The binder covers a helical, positively charged face of the DUF3489 domain-containing protein from Alphaproteobacteria. Small glycine and alanine residues lie there among arginines and lysines, and a neighbouring strand contributes a tyrosine and another arginine.

Target sequence: MTNKTTNPPTKLDTLEKLLKRKNGASIAEMMKATGWQQHSVRGAVAGALKKRGYAITSDNTDGVRRYRIEASQ

The starting design, an 87-residue minibinder: QIVFDLDYSSSDDEEEVLDKAFALVYSRLAAADEALLKGGEKEVDRVVEVPARDENGKVLTFVISTRAYLGDDGDFMMDFPPYVRDN

In silico complex, binder last:
Amino acid sequence: MTNKTTNPPTKLDTLEKLLKRKNGASIAEMMKATGWQQHSVRGAVAGALKKRGYAITSDNTDGVRRYRIEASQ
Amino acid sequence: QIVFDLDYSSSDDEEEVLDKAFALVYSRLAAADEALLKGGEKEVDRVVEVPARDENGKVLTFVISTRAYLGDDGDFMMDFPPYVRDN
Repeated sequence: MTNKTTNPPTKLDTLEKLLKRKNGASIAEMMKATGWQQHSVRGAVAGALKKRGYAITSDNTDGVRRYRIEASQ
Repeated sequence: QIVFDLDYSSSDDEEEVLDKAFALVYSRLAAADEALLKGGEKEVDRVVEVPARDENGKVLTFVISTRAYLGDDGDFMMDFPPYVRDN
């Protein structure tokens, strides 16, 4: 078991919160929330958040792709 | 030359296929890149090709640049900067 000091919110923490919302987030929303370029946001979605144990899905609704975290149970 | 084959659905739009390609590249490189960074490298950069094929045999080939580094608290990070050919 690992107990870690709670760090200040990171950019990944910010993305995690956005993606846990019912509506998730688009790439543009994630870029604005973090200040990251698109390629950094895509890296977080493709891997870094997945490494935290999250499954991330997306759907394209009315031309807007939204990503969201699903509970990994 | 690093090449990872990907299957995609003809119903995927290009953004979905690209996301699948990023996920594949991350899954194949993350452990090796993290080991290099923990061993002392400050940054690991690679160029990878992902030929993606759908069920009809249509191929989309992505050239993906990766940049791996340790973030603020030592967290492994991998970005996918645009691959840019000079001139």

The binder meets this face mainly with its first helix and fourth strand. Below, target residues are identified as such, and all others belong to the binder. However reasonable they look, the structures and binding effects described here are computed, not measured.

Trial 1 makes the substitution P81T in the fourth strand, where proline grazes target H39. It is predicted to be neutral. Threonine rests against the histidine, but E15 and F80 stop packing on target R42, perhaps cancelling any benefit. The starting design remains the current lead.

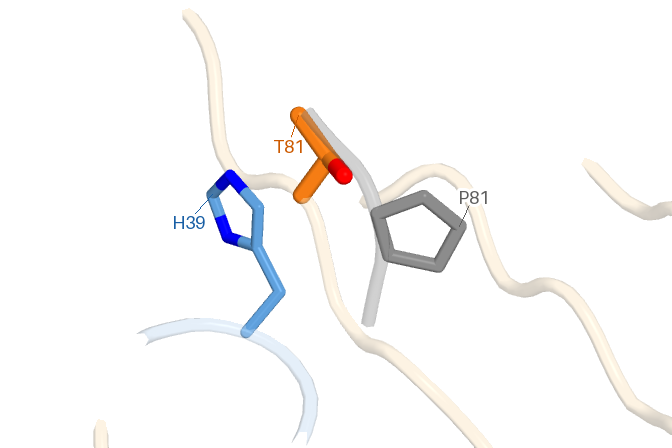
P81T beside target H39, with the old side chain in gray, the new one in orange and the target in blue. Each close-up shows one of several predicted models, with close polar atoms joined by dashes; the text counts only contacts that most of the models share.

Trial 2 combines D19E, F22Y and E34Y in the first helix. D19 forms a salt bridge with target R42 and a hydrogen bond with target Y67, F22 lies against that same arginine, and E34 pairs with target K51. The prediction is essentially unchanged. E19 and Y22 preserve their predecessors' contacts, Y34 gives up the salt bridge, and F80 gains a backbone hydrogen bond with target H39, so opposing effects may be hidden.

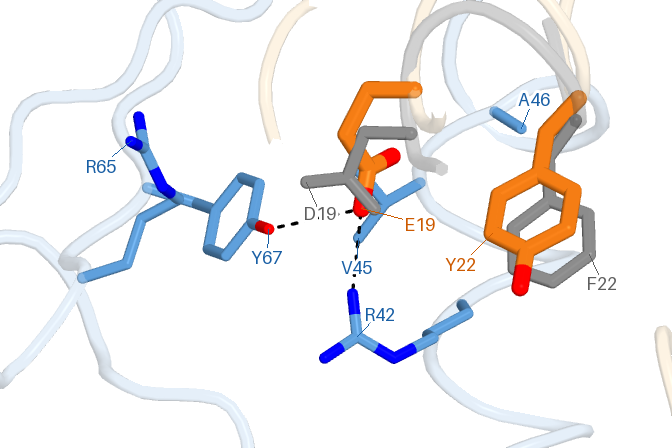
D19E and F22Y with target R42, R65 and Y67.

Trial 3 tests Y26Q, D75A and F76M. In the first helix, Y26 covers target G47; in the fourth strand, D75 has no stable contact and F76 brushes target K51. The set is predicted to be deleterious. The complex cannot be modelled reliably, so loss of the aromatic cover over glycine is only one possible cause.

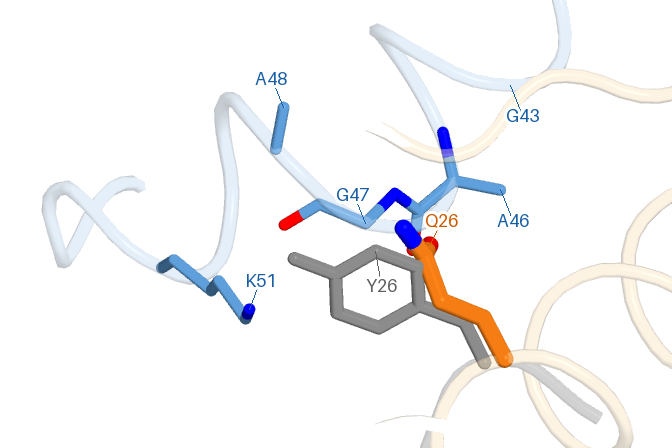
Y26Q near target G43, G47 and K51.

Trial 4 applies E16A to a first-helix glutamate that packs against target R65 and forms a salt bridge with it. The predicted effect is neutral. Alanine scarcely reaches the arginine, but D13 also pairs with it, which may make E16 dispensable.

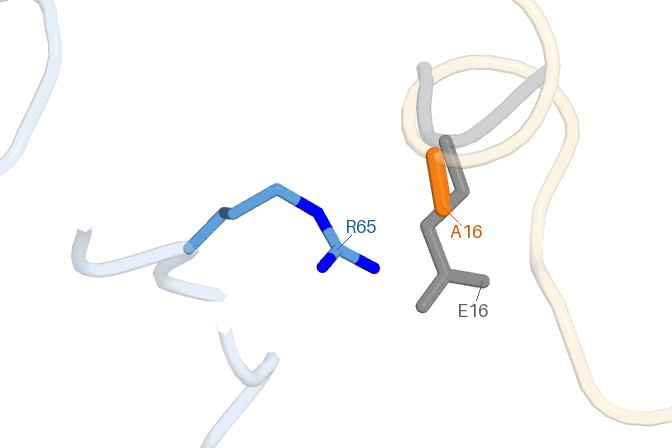
E16A beside target R65.

Trial 5 introduces Y26W, replacing the tyrosine over target G47. The result is a predicted gain, and this variant becomes the current lead. Tryptophan spans target G47 and K51, while D79 and the F80 backbone gain hydrogen bonds to target H39 and E15 loses its packing on target R42. Glycine leaves the helix backbone exposed, and the broader ring probably covers that flat patch more fully.

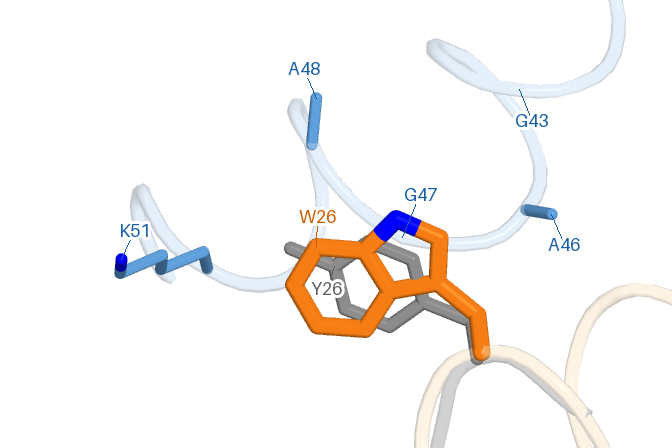
Y26W with target G43, A46, G47, A48 and K51.

Trial 6 repeats E16A in the new background, where the glutamate still pairs with target R65. It is predicted to be neutral and is not kept. The salt bridge disappears and D13 gains a hydrogen bond to target N60, again suggesting that neighbouring acids suffice.

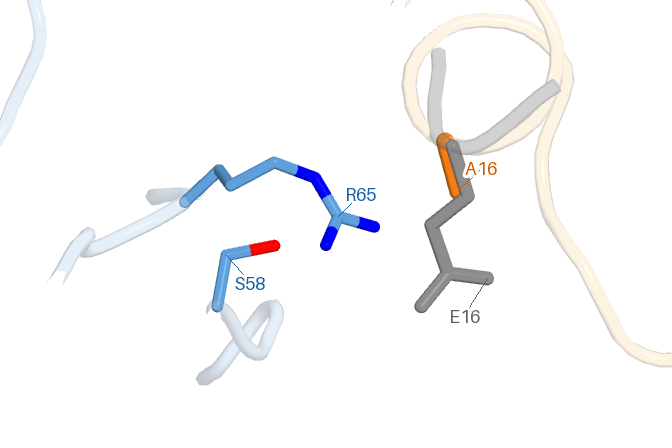
E16A with target S58 and R65.

Trial 7 brings together D13P, E16D and P81S. Both D13, in a loop, and E16 form salt bridges with target R65, while P81 grazes target H39. A predicted loss follows. D16 keeps its bridge and S81 stays marginal, but P13 cannot pair with arginine. That missing charge is a plausible cause, although this trial does not isolate it.

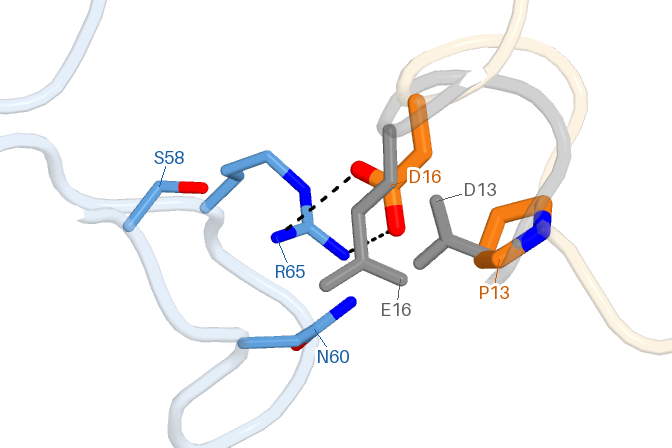
E16D and D13P near target S58, N60 and R65.

Trial 8 makes D19T at the aspartate linking target R42 and Y67. The substitution is predicted to be deleterious. Threonine retains a hydrogen bond to the tyrosine but loses the packing against it and the salt bridge to the arginine, suggesting that a hydroxyl does only part of the carboxylate's job.

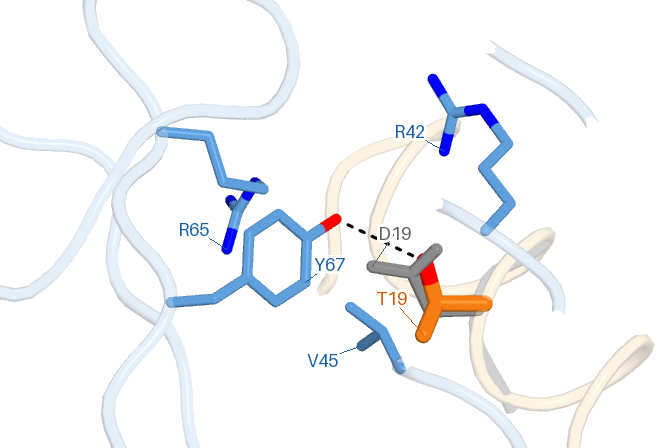
D19T among target R42, V45, R65 and Y67.

Trial 9 combines F22Y, A23W and D79T. F22 rests on target R42, A23 lightly touches target A46 and K50, and D79, in the fourth strand, packs and hydrogen bonds with target H39 and S40. The predicted loss is large. Y22 keeps its contact and W23 reaches target G47 and K50, but T79 disengages. The lost hydrogen bonds may be responsible, as may the added bulk at position 23.

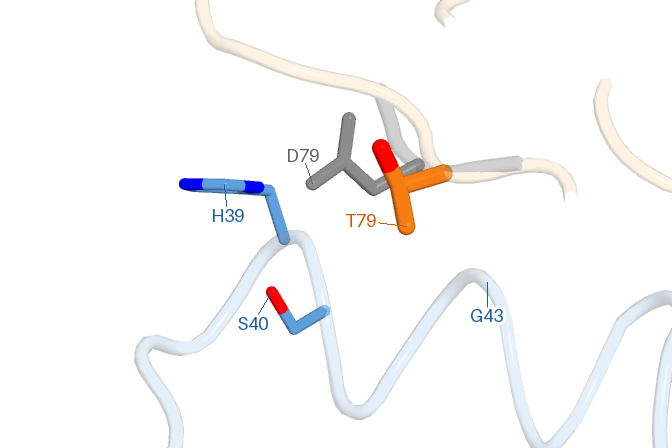
D79T with target H39, S40 and G43.

Trial 10 tests F22L, G71N and F80L. F22 leans on target R42, and G71, in the third strand, has no lasting contact. F80 covers target R42, G43 and A46 and shares a backbone hydrogen bond with target H39. The combination is predicted to be beneficial, and all three substitutions join the current lead.

L22 still meets the arginine, N71 brushes target W36, and L80 keeps the backbone bond while packing only on target G43. D79 loses its hydrogen bond to target H39, but W26 extends to target A48, and D73, in a loop, engages target T10 and the backbone of target K11. The smaller leucines may let the binder settle into a broader fit, though no single substitution can be credited.

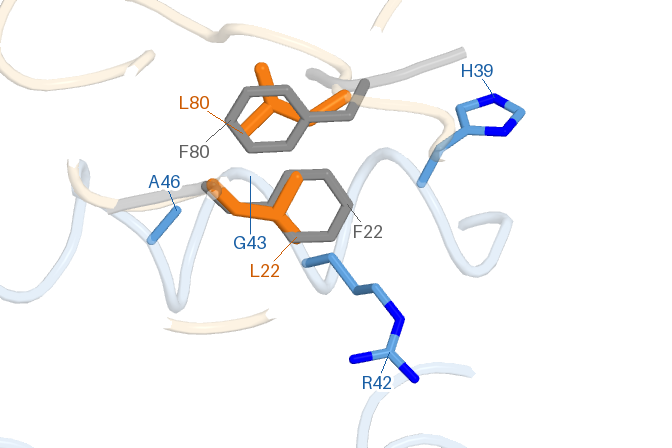
F80L and F22L with target H39, R42, G43 and A46.

Trial 11 places M78S in the fourth strand, where methionine only skims target H39 and G43. It is predicted to be strongly deleterious. Little changes in its direct contacts, yet W26, D73 and D79 each lose an interaction with the target. Methionine may therefore support the binder's own structure and position the surrounding interface.

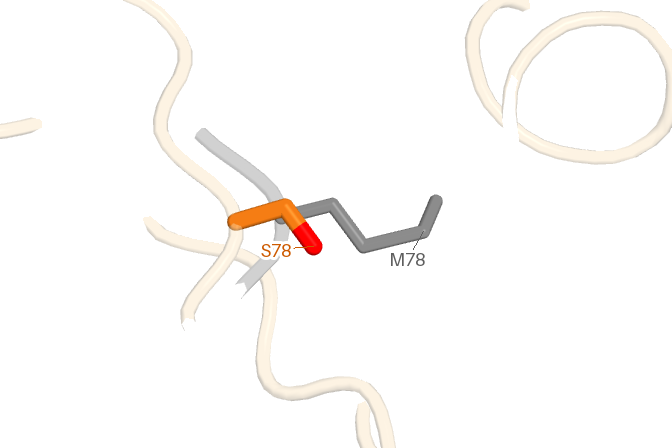
M78S, with no target residue near enough to be shown.

Trial 12 examines D13P alone, at the loop aspartate paired with target R65. The outcome is a predicted loss. Proline hardly touches the arginine, and no contacts change elsewhere. This supports a role for the salt bridge, although proline could also constrain the loop unfavorably.

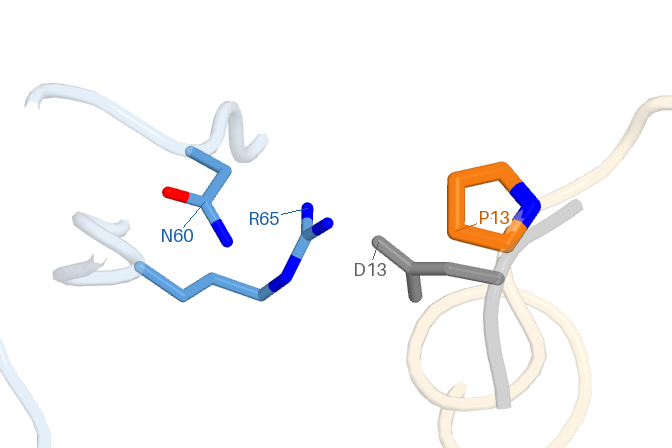
D13P beside target N60 and R65.

Trial 13 joins E16I, D73A and L80V. E16 pairs with target R65, D73 holds target T10 and K11, and L80 contacts target H39 and G43. Together they give a large predicted loss. The salt bridge at position 16 and the contacts at position 73 vanish, and V80 packs on target R42 without the backbone hydrogen bond. Since E16A is tolerated in earlier backgrounds, the other two substitutions are the likelier causes.

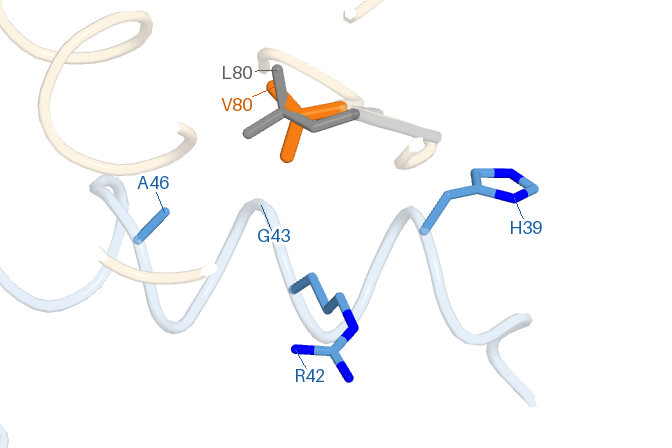
L80V among target H39, R42, G43 and A46.

Trial 14 makes E34K at the glutamate that pairs with target K51. This is predicted to be deleterious. Two positive side chains now lie close together. Repulsion may matter more than the missing salt bridge, since the neutral combination containing E34Y also lacks that bridge.

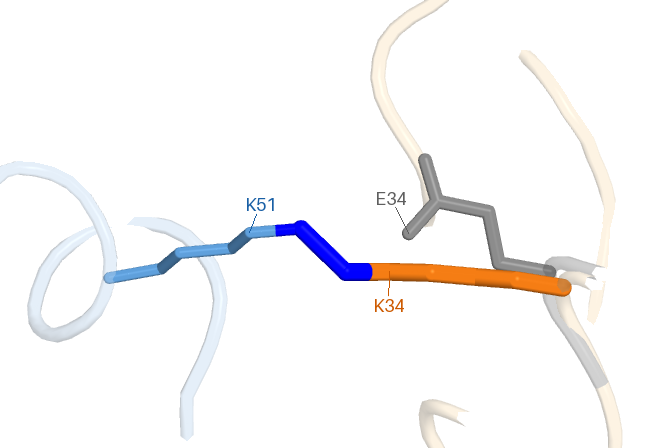
E34K opposite target K51.

Trial 15 introduces D73N, where aspartate packs on target T10 and hydrogen bonds to the backbone of target K11. A large predicted loss results. Asparagine keeps neither contact, and D75 parts from target L12. The two side chains are similar in size, so charge probably matters: these target residues lie at the start of a helix, where free backbone NH groups suit a carboxylate.

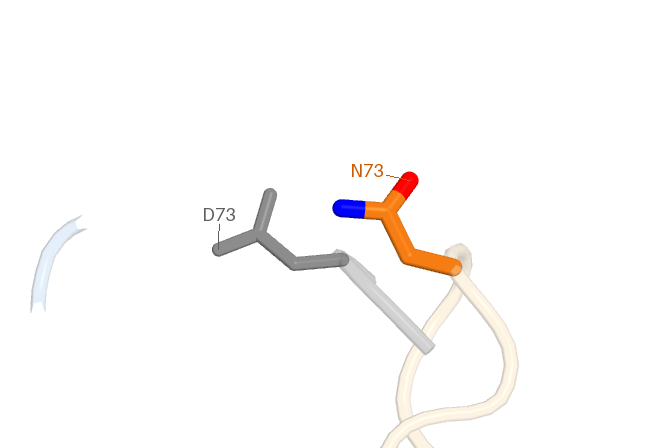
D73N with the old binder laid onto the new pose and no target residue close enough to draw.

Trial 16 combines E15R, A23R and F76V. In the first helix, E15 forms salt bridges with target R42 and R65. A23 grazes target A46 and K50, and F76 grazes target A48. The set is predicted to be strongly deleterious. No dependable model of the complex emerges, but adding two arginines opposite a positive surface is likely to cause repulsion.

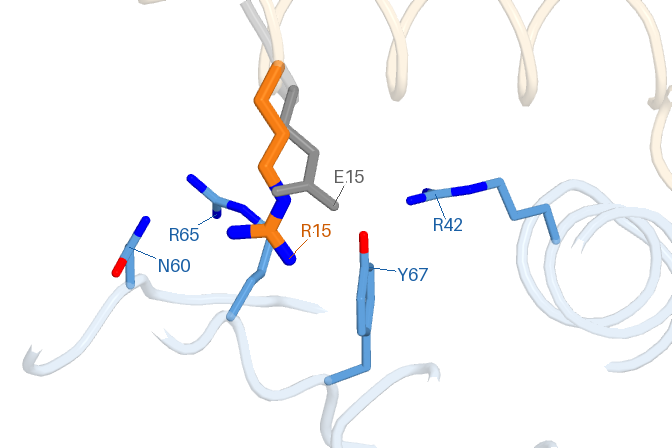
E15R, laid onto the earlier design's pose, with target R42, N60, R65 and Y67.

Trial 17 tests D19S, replacing the aspartate that engages target R42 and Y67. The prediction is a loss. Serine makes no salt bridge and barely reaches the tyrosine, while E15 trades its bridge with target R65 for a hydrogen bond to target Y67. As with threonine, a small uncharged side chain seems a poor replacement for an acid.

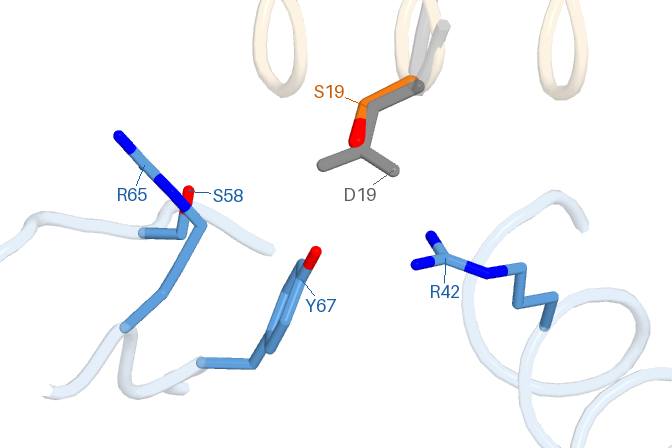
D19S with target R42, S58, R65 and Y67.

Trial 18 makes M77Y in the fourth strand, where methionine lies against target W36. It is predicted to be deleterious. Tyrosine maintains that packing, but D73 and D75 lose their hold on target T10, K11 and L12. The rigid ring may displace the adjoining loop where flexible methionine accommodates it.

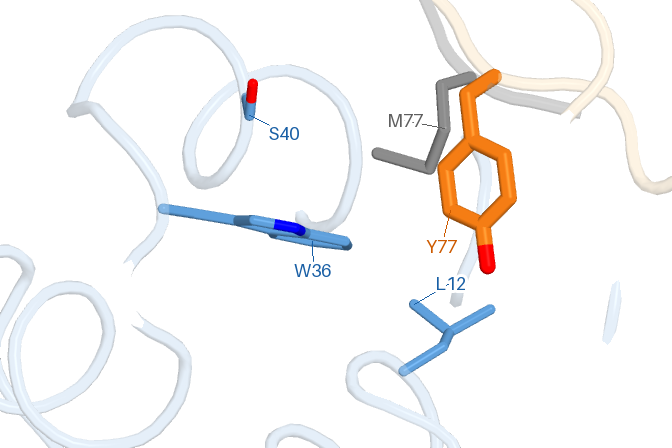
M77Y near target L12, W36 and S40.

Trial 19 introduces P81Y at a proline that now packs on target H39. The substitution is predicted to be beneficial and enters the current lead. Tyrosine keeps the packing and adds a hydrogen bond to the histidine. Its reach and aromatic face probably allow both, whereas threonine and serine, in earlier backgrounds, make no such bond.

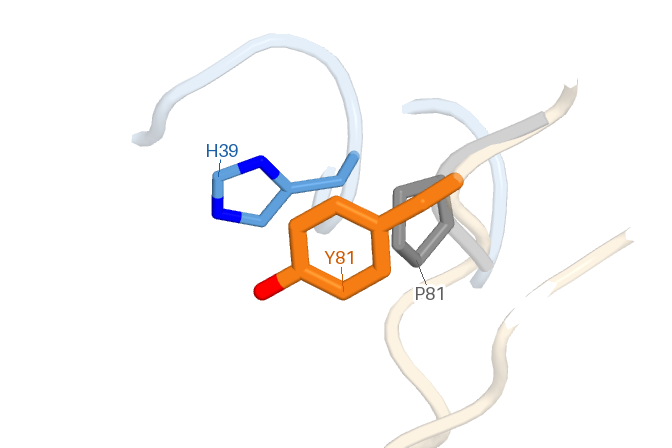
P81Y beside target H39.

This variant is the best design overall, carrying F22L, Y26W, G71N, F80L and P81Y for a large predicted gain over the start.

Final sequence: QIVFDLDYSSSDDEEEVLDKALALVWSRLAAADEALLKGGEKEVDRVVEVPARDENGKVLTFVISTRAYLNDDGDFMMDLYPYVRDN

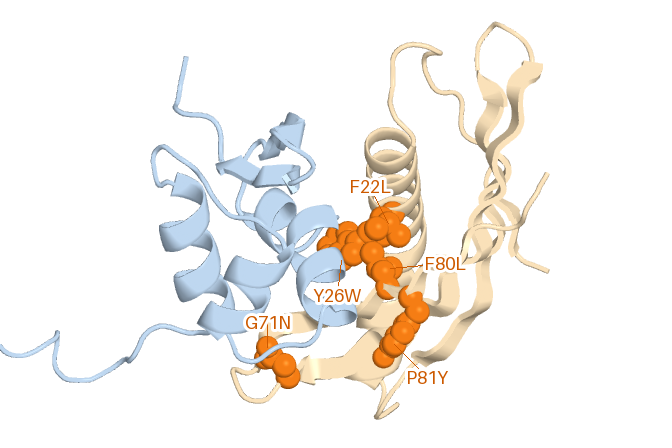
The final complex, with the target in pale blue, the binder in pale orange and side chains that differ from the start as orange spheres.

Against this target, the predictions favor two well-placed aromatic residues, each supported by a single substitution: tryptophan at position 26, covering the patch around target G47, and tyrosine at position 81, packing and hydrogen bonding with target H39. Leucine suffices at positions 22 and 80, with the backbone of position 80 bonded to that of target H39. Methionine is preferred to tyrosine at position 77, against target W36, and to serine at position 78.

Around these, the predictions favor acids: D13 and E15 at target R65, D19 at target Y67, E34 at target K51, D79 at target S40 and especially D73 at the backbone of target K11. The evidence for E15 and D79 comes only from combined substitutions, and E16 appears dispensable. The changes to avoid are positive charges facing the target's arginines and lysines, uncharged replacements at positions 13, 19 and 73, and strand substitutions that loosen the loop carrying D73.